Designing a minibinder for a bacterial formyl transferase N-terminal domain-containing protein

Target sequence: MKVLLLGPVGSPLVSIIRDSYCEPIEFEDKIDKQFLVNRTIDFVVSYRYRHILAKDIIDYLNGKIINLHISFLPWNRGSDPNLWSFLEDTPKGVTIHHIDEGIDTGDIIAQKQLYFDPEIDTLTTSYLTLNKEIVSLFNQYWPRIMCGESQRHKQHNSGSFHRTKDKKEFEFLLKNTGWNTPVRELIGKALLNCKKHE

Starting binder sequence: MKIEVELLSLRIRLEPDPAVGPDAERYVVDREARVGRRRVEVLNLEFAGTNDPEIILREVRKTVENMARSLEREERQ

Backbone model:
């Protein structure tokens, strides 16, 4: 089975797919349906992929297309899920889900909820943990997913969604230490802005 | 505006995790809550990053609060 890995080259998913006797093919640029046909792609796994997939691609793959997302869906769909999980103090974790036409809206295959300690964690340490955990979750579930034996759970809660530009009003919180900012300094800051700003 | 939150079931289990190691353990949280008129079901959810059941209970409460916040936001639209 040929598995297209959409995202940055050098993916940790390559060995997991190869160990399941599948052929991993890495690609980071935009694709179309003809790309899939010409390379006889059987399954698509998206992880850190930066382009939107068109409806005809999704329809062609007929459910054999999944995304690895570093939030606890339905919260923090879209951009900067790690940051927003602290700013809005939402549930945190990692999710494997089917790709539909929306941004991170497809049926959930698997999740793990994570706790980060405000006394010690930073955006950097939490980001590293989230990426480690989503790869581990993929390793655990991929054998069932590749055989079409995984469960599907519809997302019923509206959760939250953010675009890249939405973080601009909070970027001042990162000015001193950037991604090494302690998460304690971020927790709930987007909630406080609704109550006291004039 | 009031949103009713009803926790229908909660089970916190400590299970072996042989994929990590012979002495490794993981929490599995089964929860179901109704927020307003919706029924939300969450199947066997792995929970990591703590072995403290009080922290897990606090995170479950926080999840339910976030469900209510999302519904309140929807009703204002």
């Amino acid at each position: 089975m040929k598995v297209l890995l959409l995202g940055p080259v050098g993916s940790p998913l390559v060995s997991i797919i190869r160990d399941s006797y599948c052929e991993p093919i890495e690609f980071e640029d935009k694709i179309d349906k003809q790309f899939l046909v010409n390379r006889t792609i059987d399954f698509v796994v998206s992880y850190r992929y930066r382009h939107i997939l068109a409806k005809d691609i999704i329809d062609y793959l007929n459910g054999k297309i999944i995304n690895l997302h570093i939030s606890f869906l339905p919260w923090n769909r879209g951009s900067d899920p790690n940051l927003w999980s602290f700013l809005e103090d939402t549930p945190k974790g990692v999710t494997i889900h089917h790709i539909d036409e929306g941004i991170d809206t497809g049926d959930i295959i698997a999740q793990k909820q994570l706790y980060f300690d405000p006394e010690i964690d930073t955006l950097t340490t939490s980001y590293l943990t989230l990426n480690k955990e989503i790869v581990s979750l993929f390793n655990q579930y991929w054998p069932r997913i590749m055989c079409g034996e995984s469960q599907r759970h519809k997302q019923h809660n509206s959760g939250s969604f953010h675009r890249t530009k939405d973080k601009k009003e909070f970027e001042f919180l990162l000015k001193n230490t950037g991604w090494n900012t302690p998460v304690r300094e971020l927790i709930g800051k987007a909630l406080l802005n609704c109550k006291k700003h004039e | 505006m009031k949103i009713e939150v009803e926790l229908l079931s909660l089970r916190i289990r400590l299970e072996p995790d042989p994929a990590v190691g012979p002495d490794a353990e993981r929490y599995v949280v089964d929860r179901e809550a109704r927020v307003g008129r919706r029924r939300v079901e969450v199947l066997n959810l792995e929970f990591a990053g703590t072995n403290d059941p009080e922290i897990i209970l606090r995170e479950v409460r926080k999840t339910v609060e976030n469900m209510a916040r999302s519904l309140e936001r929807e009703e204002r639209q």

All structures and binding outcomes here are computational predictions, and none has been measured.

Q: Trial 1 gives the starting binder glutamine in place of Arg38, glutamine in place of Asn66 and leucine in place of Met67. What happens?

A: Predicted affinity decreases sharply, and the model finds no reliable binding arrangement. In the baseline, here the starting design, strand residue Arg38 hydrogen-bonds to the backbone of target His156. On the binder's helix, Asn66 and Met67 rest against target Trp75, and Asn66 also touches Thr90 and Pro91 and bonds to the Asp89 backbone. Any of these mutations could be responsible.

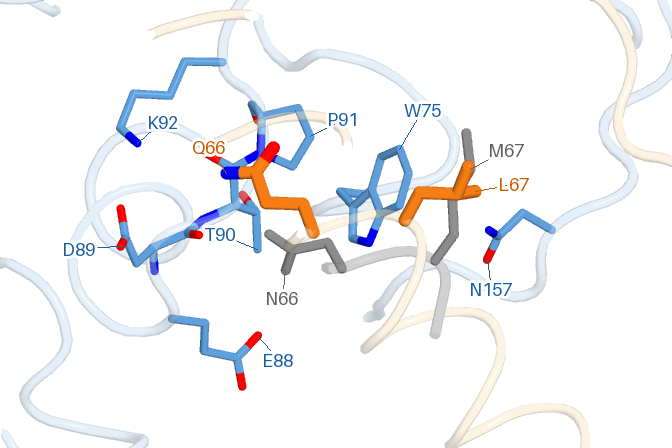
Glutamine in place of Asn66 and leucine in place of Met67, overlaid on the baseline near target Trp75, Asp89 and Pro91, with old side chains gray, new ones orange and target residues blue. Each close-up shows one of several predicted models, with close polar atoms joined by dashes; the description keeps to bonds found in a majority of the models.

Q: Trial 2 tries valine in place of Leu45 and serine in place of Phe47. How does it rank?

A: Far lower, with no dependable complex. Both residues lie on the binder strand that pairs with a target strand. Leu45 contacts target Phe72 and Gln111, and Phe47 covers Gln113. Smaller side chains probably leave this surface poorly filled.

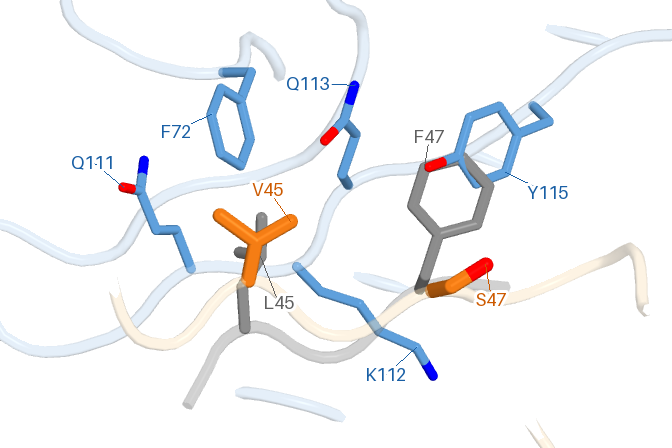
Valine in place of Leu45 and serine in place of Phe47, beside target Phe72, Gln111 and Gln113.

Q: What follows in trial 3 from alanine in place of Glu46, tryptophan in place of Phe47 and glutamine in place of Arg69?

A: The set is predicted to be very damaging, leaving the docking uncertain. Glu46 forms a salt bridge with target Lys112, which alanine cannot do. Helix residue Arg69 reaches the target's Glu88 backbone and Leu191. Lost reach may matter, or tryptophan may crowd target Gln113.

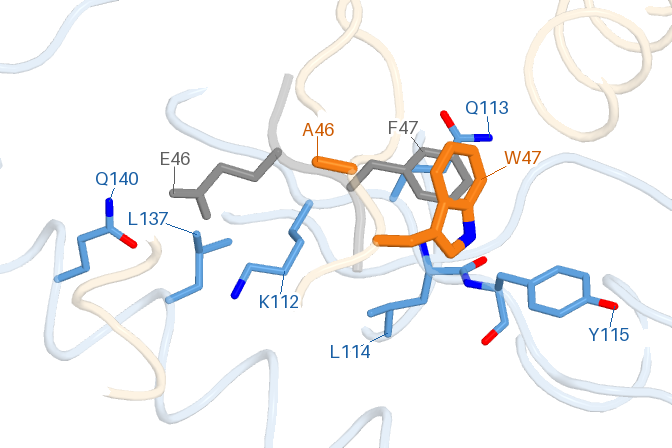
Alanine in place of Glu46 and tryptophan in place of Phe47, overlaid near target Lys112, Gln113 and Tyr115.

Q: Trial 4 uses arginine in place of Glu46, glutamine in place of Phe47 and aspartate in place of Asn66. What is predicted?

A: Affinity is predicted to be much lower, and the binder cannot be placed reliably. Arg46 would face target Lys112, and Asp66 would approach target Asp89, so like charges may repel at both sites. The aromatic cover over target Gln113 also disappears.

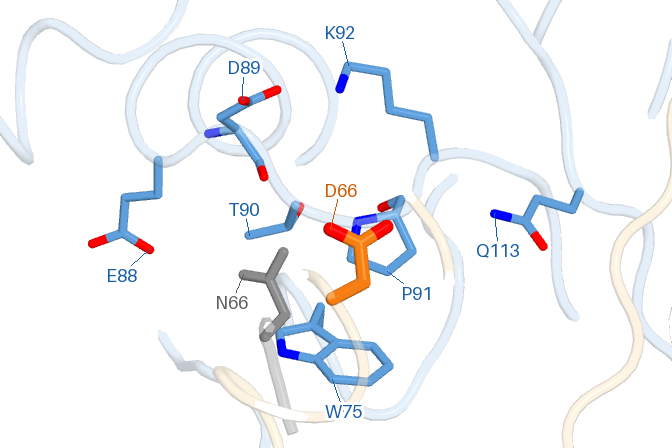
Aspartate in place of Asn66, overlaid near target Trp75, Asp89 and Pro91.

Q: Trial 5 has alanine in place of Arg31, serine in place of Leu43 and glutamine in place of Glu46. How does it fare?

A: Predicted affinity increases, and all three mutations enter the baseline. Gln46 gives up the salt bridge but still lies against target Lys112, keeps its backbone pairing with Gln113 and gains a hydrogen bond to Gln140. Binder Glu74 gains a bond to the target's Asn157 backbone.

There are losses too. Strand position 31 releases target Gln113, loop position 43 leaves target His153, and binder Asn66 lets go of target Asp89 and Thr90. The neutral amide at 46 plausibly helps, but its effect is not isolated.

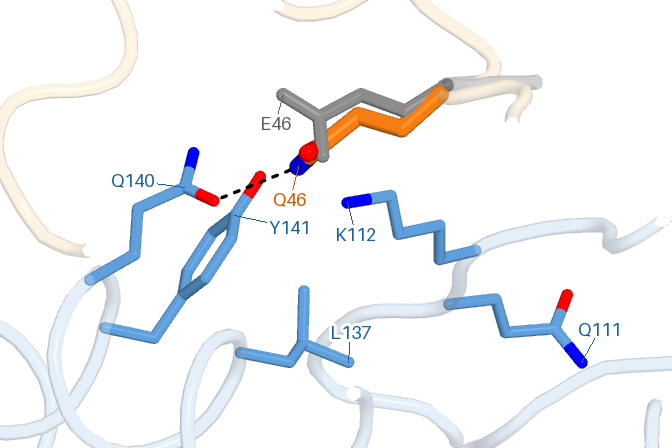
Glutamine in place of Glu46, beside target Lys112 and Gln140.

Q: Trial 6 introduces glutamine in place of Asp17, tyrosine in place of Gln46 and valine in place of Arg58. What results?

A: The variant is far less likely to bind, by the model, and has no clear docked position. Loop residue Asp17 makes no regular contact, and helix residue Arg58 only grazes target Tyr115. Suspicion therefore falls on tyrosine, whose ring may fit poorly between target Lys112 and Gln140.

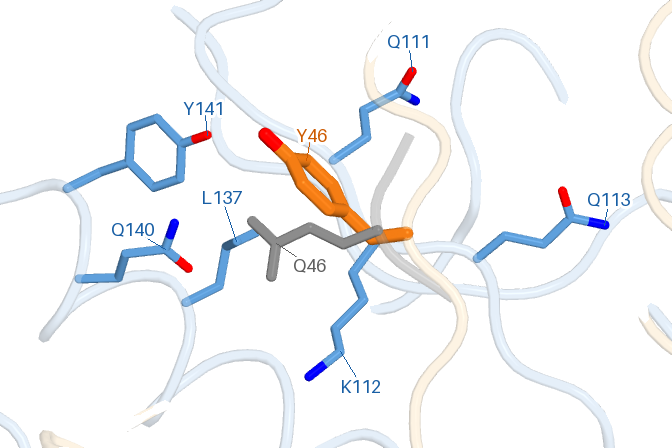
Tyrosine in place of Gln46, overlaid near target Lys112 and Gln140.

Q: Trial 7 alters the helix with leucine in place of Arg58, glutamine in place of Met67 and glutamate in place of Arg73. How does it compare?

A: It ranks far lower, without a trustworthy complex. Of these residues, only Met67 has a firm contact, with target Trp75. Its flexible, nonpolar chain may suit that ring better than an amide does, though removing the arginines also makes the binder more negative.

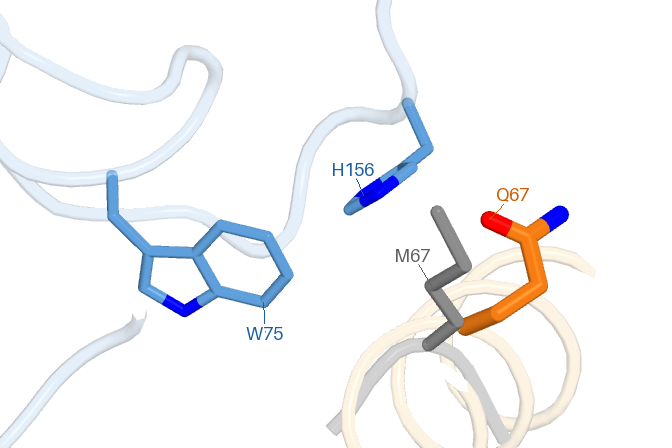
Glutamine in place of Met67, overlaid near target Trp75 and His156.

Q: What comes of trial 8, with phenylalanine in place of Leu45, aspartate in place of Ala48 and glutamine in place of Asn66?

A: Predicted affinity falls steeply, and no convincing arrangement emerges. Ala48 pairs through its backbone with target Gln113 and Tyr115, and aspartate, a poor strand former, may disturb that pairing. Phenylalanine could crowd target Phe72. The role of Gln66, by target Trp75, cannot be separated.

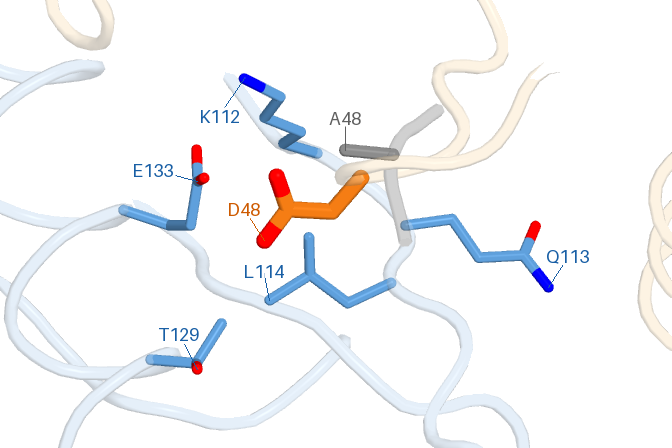
Aspartate in place of Ala48, overlaid near target Gln113, Leu114 and Glu133.

Q: Trial 9 combines glycine in place of Asn44, serine in place of Gln46 and histidine in place of Asn66. What is the effect?

A: It is predicted to be highly damaging, with the binder's placement unresolved. Asn44 has no regular target partner, but glycine could loosen the loop leading into the pairing strand. Serine is probably too short to reach target Gln140, and histidine may sit awkwardly against target Trp75.

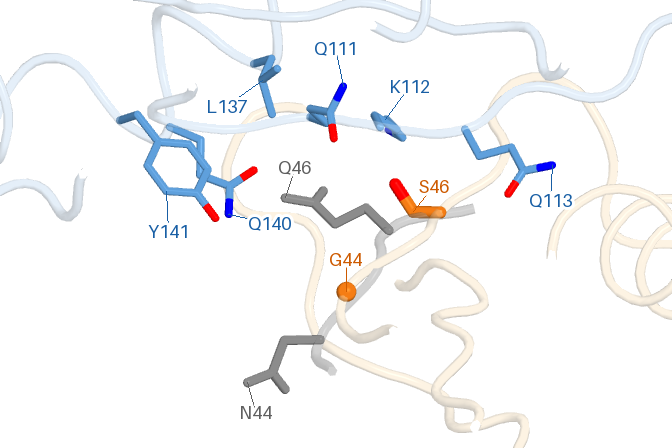
Serine in place of Gln46 and glycine in place of Asn44, overlaid near target Gln111, Lys112 and Gln140.

Q: Trial 10 pairs serine in place of Val5 with glutamine in place of Asn66. How does it fare?

A: Predicted affinity increases greatly, and both mutations join the baseline. Where Asn66 touched only target Trp75, Gln66 also reaches Pro91 and hydrogen-bonds to the Asp89 backbone. Binder Glu59 gains a backbone hydrogen bond with target Gln113, while Glu74 loses its bond to target Asn157.

The renewed hold on the target loop may help, but Ser5, on a strand with no regular target contact, could contribute indirectly. Gln66 also appeared in trials 1 and 8, so their losses may stem from the accompanying mutations.

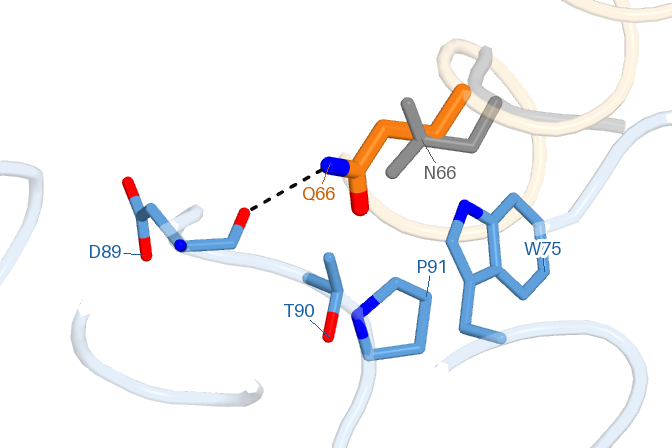
Glutamine in place of Asn66, beside target Trp75, Asp89 and Pro91.

Q: Trial 11 brings threonine in place of Leu45, glutamine in place of Arg58 and isoleucine in place of Thr63. Where does it rank?

A: Far below the baseline, with no reliable docking. Helix residue Thr63 touches target Pro91 and hydrogen-bonds to Gln113, and isoleucine lacks its hydroxyl. Threonine at 45 offers target Phe72 less nonpolar surface. Either loss seems more consequential than Arg58's marginal contact with target Tyr115.

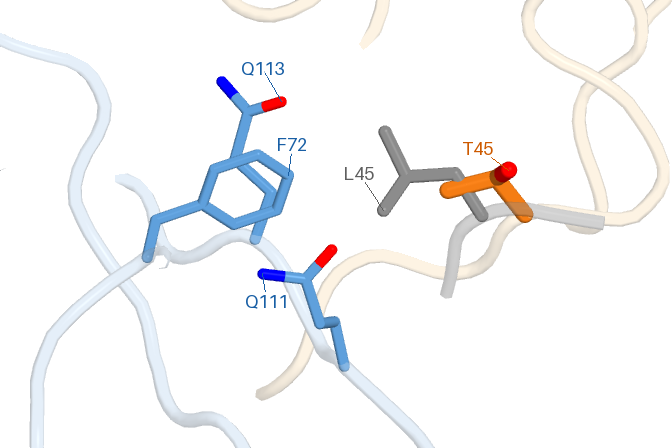
Threonine in place of Leu45, overlaid near target Phe72, Gln111 and Gln113.

Q: What happens in trial 12, with serine in place of Ala19, proline in place of Leu45 and isoleucine in place of Met67?

A: Predicted affinity is much lower, and the complex is uncertain. Loop residue Ala19 merely brushes target Asn139, whereas Leu45 and Met67 both meet target Phe72, with Met67 also against Trp75. Proline may distort the strand, and branched isoleucine may fit those rings less readily than methionine.

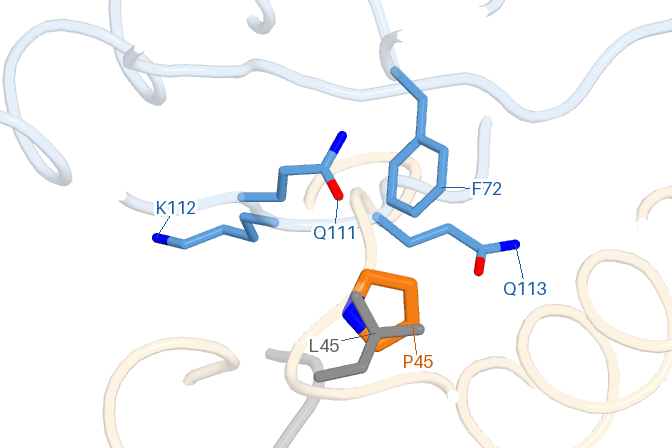
Proline in place of Leu45, overlaid near target Phe72, Gln111 and Gln113.

Q: Trial 13 takes aspartate in place of Asn51, glutamate in place of Leu57 and asparagine in place of Gln66. What does the model say?

A: The combination is predicted to be advantageous and becomes the baseline. Asn66 now makes the same contacts as Gln66, so glutamine's extra length is not required. Along the helix, Thr63 gains contact with target Trp75, Ser70 hydrogen-bonds to it, and Arg73 bonds to the target's Gly159 backbone.

Meanwhile, binder Leu45 and Glu59 lose contacts with target Gln113, and Leu71 leaves target His156. Loop position 51 and helix position 57 have no regular target contact before or after, so the source of the gain is unclear.

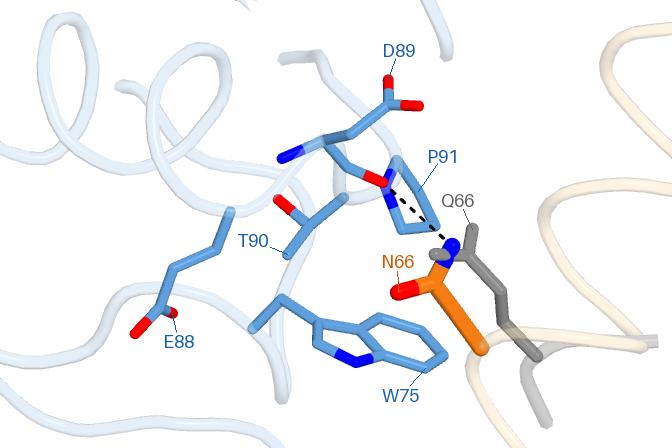
Asparagine in place of Gln66, beside target Trp75, Asp89 and Pro91.

Q: Trial 14 tests glutamate in place of Ala48 and isoleucine in place of Glu59. What is the outcome?

A: Binding becomes far less likely, by the model, which settles on no arrangement. Both positions meet target Tyr115, Ala48 through backbone pairing and helix residue Glu59 by lying against it. A larger side chain at 48 or a branched one at 59 may upset this junction.

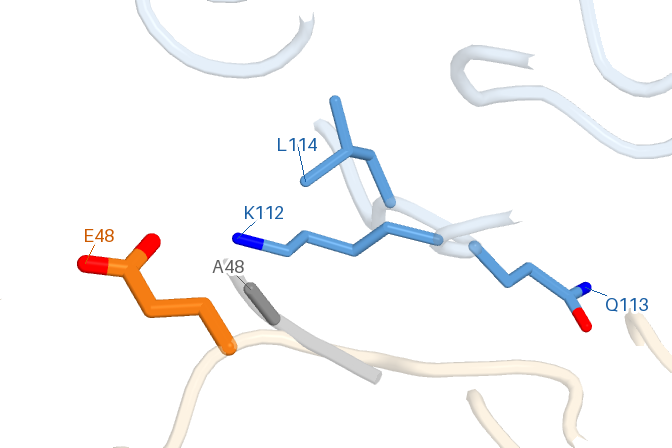
Glutamate in place of Ala48, overlaid near target Lys112, Gln113 and Leu114.

Q: How does trial 15 fare, with serine in place of Gln46, asparagine in place of Asp51 and proline in place of Asn66?

A: Predicted affinity decreases sharply, and the binder shifts. Ser46 retains target Lys112 and the Gln113 pairing but loses Gln140. Pro66 keeps only target Trp75, losing Pro91 and the Asp89 bond, and may bend the helix. Position 51 still has no regular contact. Binder Thr63 and Ser70 release target Trp75, and new contacts, such as Thr63 with target Phe72, apparently do not compensate.

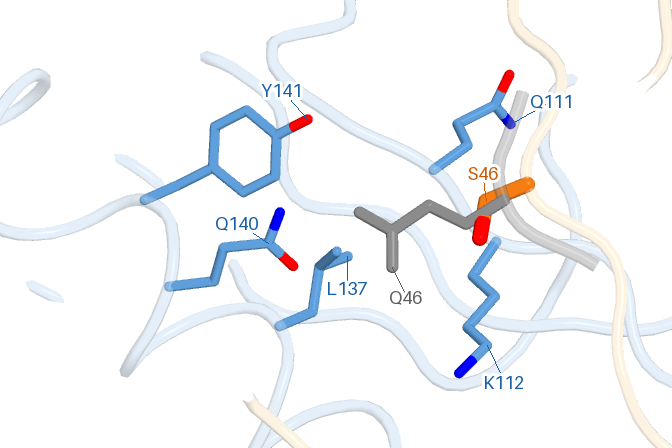
Serine in place of Gln46, beside target Lys112 and Gln140.

Q: Trial 16 carries serine in place of Arg26, leucine in place of Arg38 and arginine in place of Glu59. How does it compare?

A: It ranks much lower and lacks a credible docked position. The two strand arginines only skim target Gln140 and His156, respectively. Reversing the charge at 59, against target Tyr115, is the most direct interface change, though effects on the binder's fold are also possible.

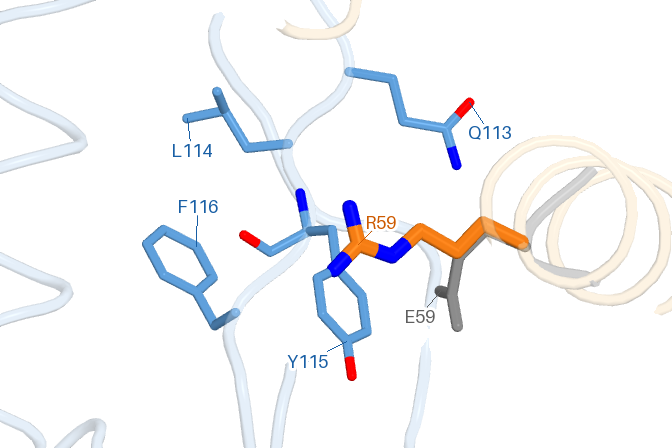
Arginine in place of Glu59, overlaid near target Gln113 and Tyr115.

Q: Trial 17 features phenylalanine in place of Leu45, glutamine in place of Ala48 and glutamate in place of Lys62. What is predicted?

A: A large decrease in predicted affinity, with no dependable placement. Helix residue Lys62 forms a salt bridge with target Asp89, which glutamate would probably repel. The other mutations add bulk beside target Phe72 and along the paired strands.

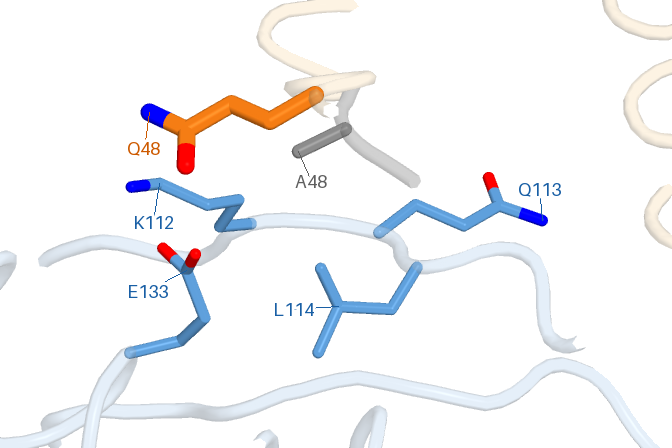
Glutamine in place of Ala48, overlaid near target Lys112, Gln113 and Glu133.

Q: What results in trial 18 from histidine in place of Arg26 and methionine in place of Ala48?

A: Predicted affinity is far lower. His26 brushes target Lys112 instead of Gln140. Met48 keeps the backbone pairing and adds contacts with target Lys112 and Glu133, but the binder shifts. Its Leu45 leaves target Gln111, Thr63 leaves Trp75, and Asn66 loses the Asp89 bond. Added bulk may win local contacts while displacing the wider interface.

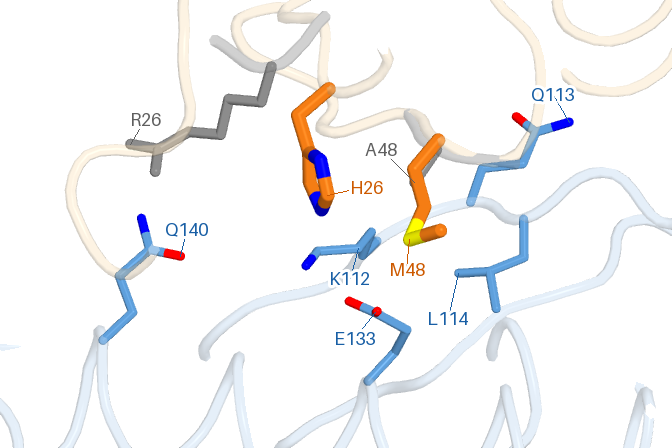
Methionine in place of Ala48 and histidine in place of Arg26, near target Lys112, Glu133 and Gln140.

The best design overall comes from trial 13. It ranks far higher than the start, has a confidently predicted interface, and carries the mutations to Ser5, Ala31, Ser43, Gln46, Asp51 and Glu57, with position 66 back to asparagine.

Final binder sequence: MKIESELLSLRIRLEPDPAVGPDAERYVVDAEARVGRRRVEVSNLQFAGTDDPEIIEREVRKTVENMARSLEREERQ

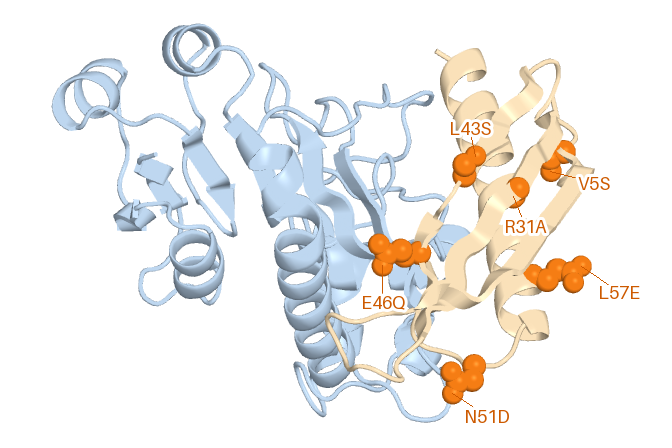
The final complex, with the target pale blue, the binder pale orange and side chains that differ from the start as orange spheres.

For this target, the predictions favor a binder strand paired with target Gln113 and Tyr115. It carries nonpolar leucine at 45 against target Phe72, a neutral amide at 46 reaching Gln140, phenylalanine at 47 over Gln113 and Tyr115, and small alanine at 48.

On the helix, they favor Ile55 and Glu59 against target Tyr115, a positive charge at 62 for Asp89, and threonine's hydroxyl at 63 for Gln113. An amide at 66, either asparagine or glutamine, bonds to the target's Asp89 backbone, and methionine at 67 meets Trp75. Polar Ser70, Arg73 and Glu74 bond to target Trp75, Gly159 and Ser158, respectively.

Since every mutation was tried in company, the cautions are inferences. The predictions favor avoiding larger residues at 48, replacements for Leu45, Phe47 or Met67, proline in the contacting strand or helix, and like charges facing target Lys112 or Asp89.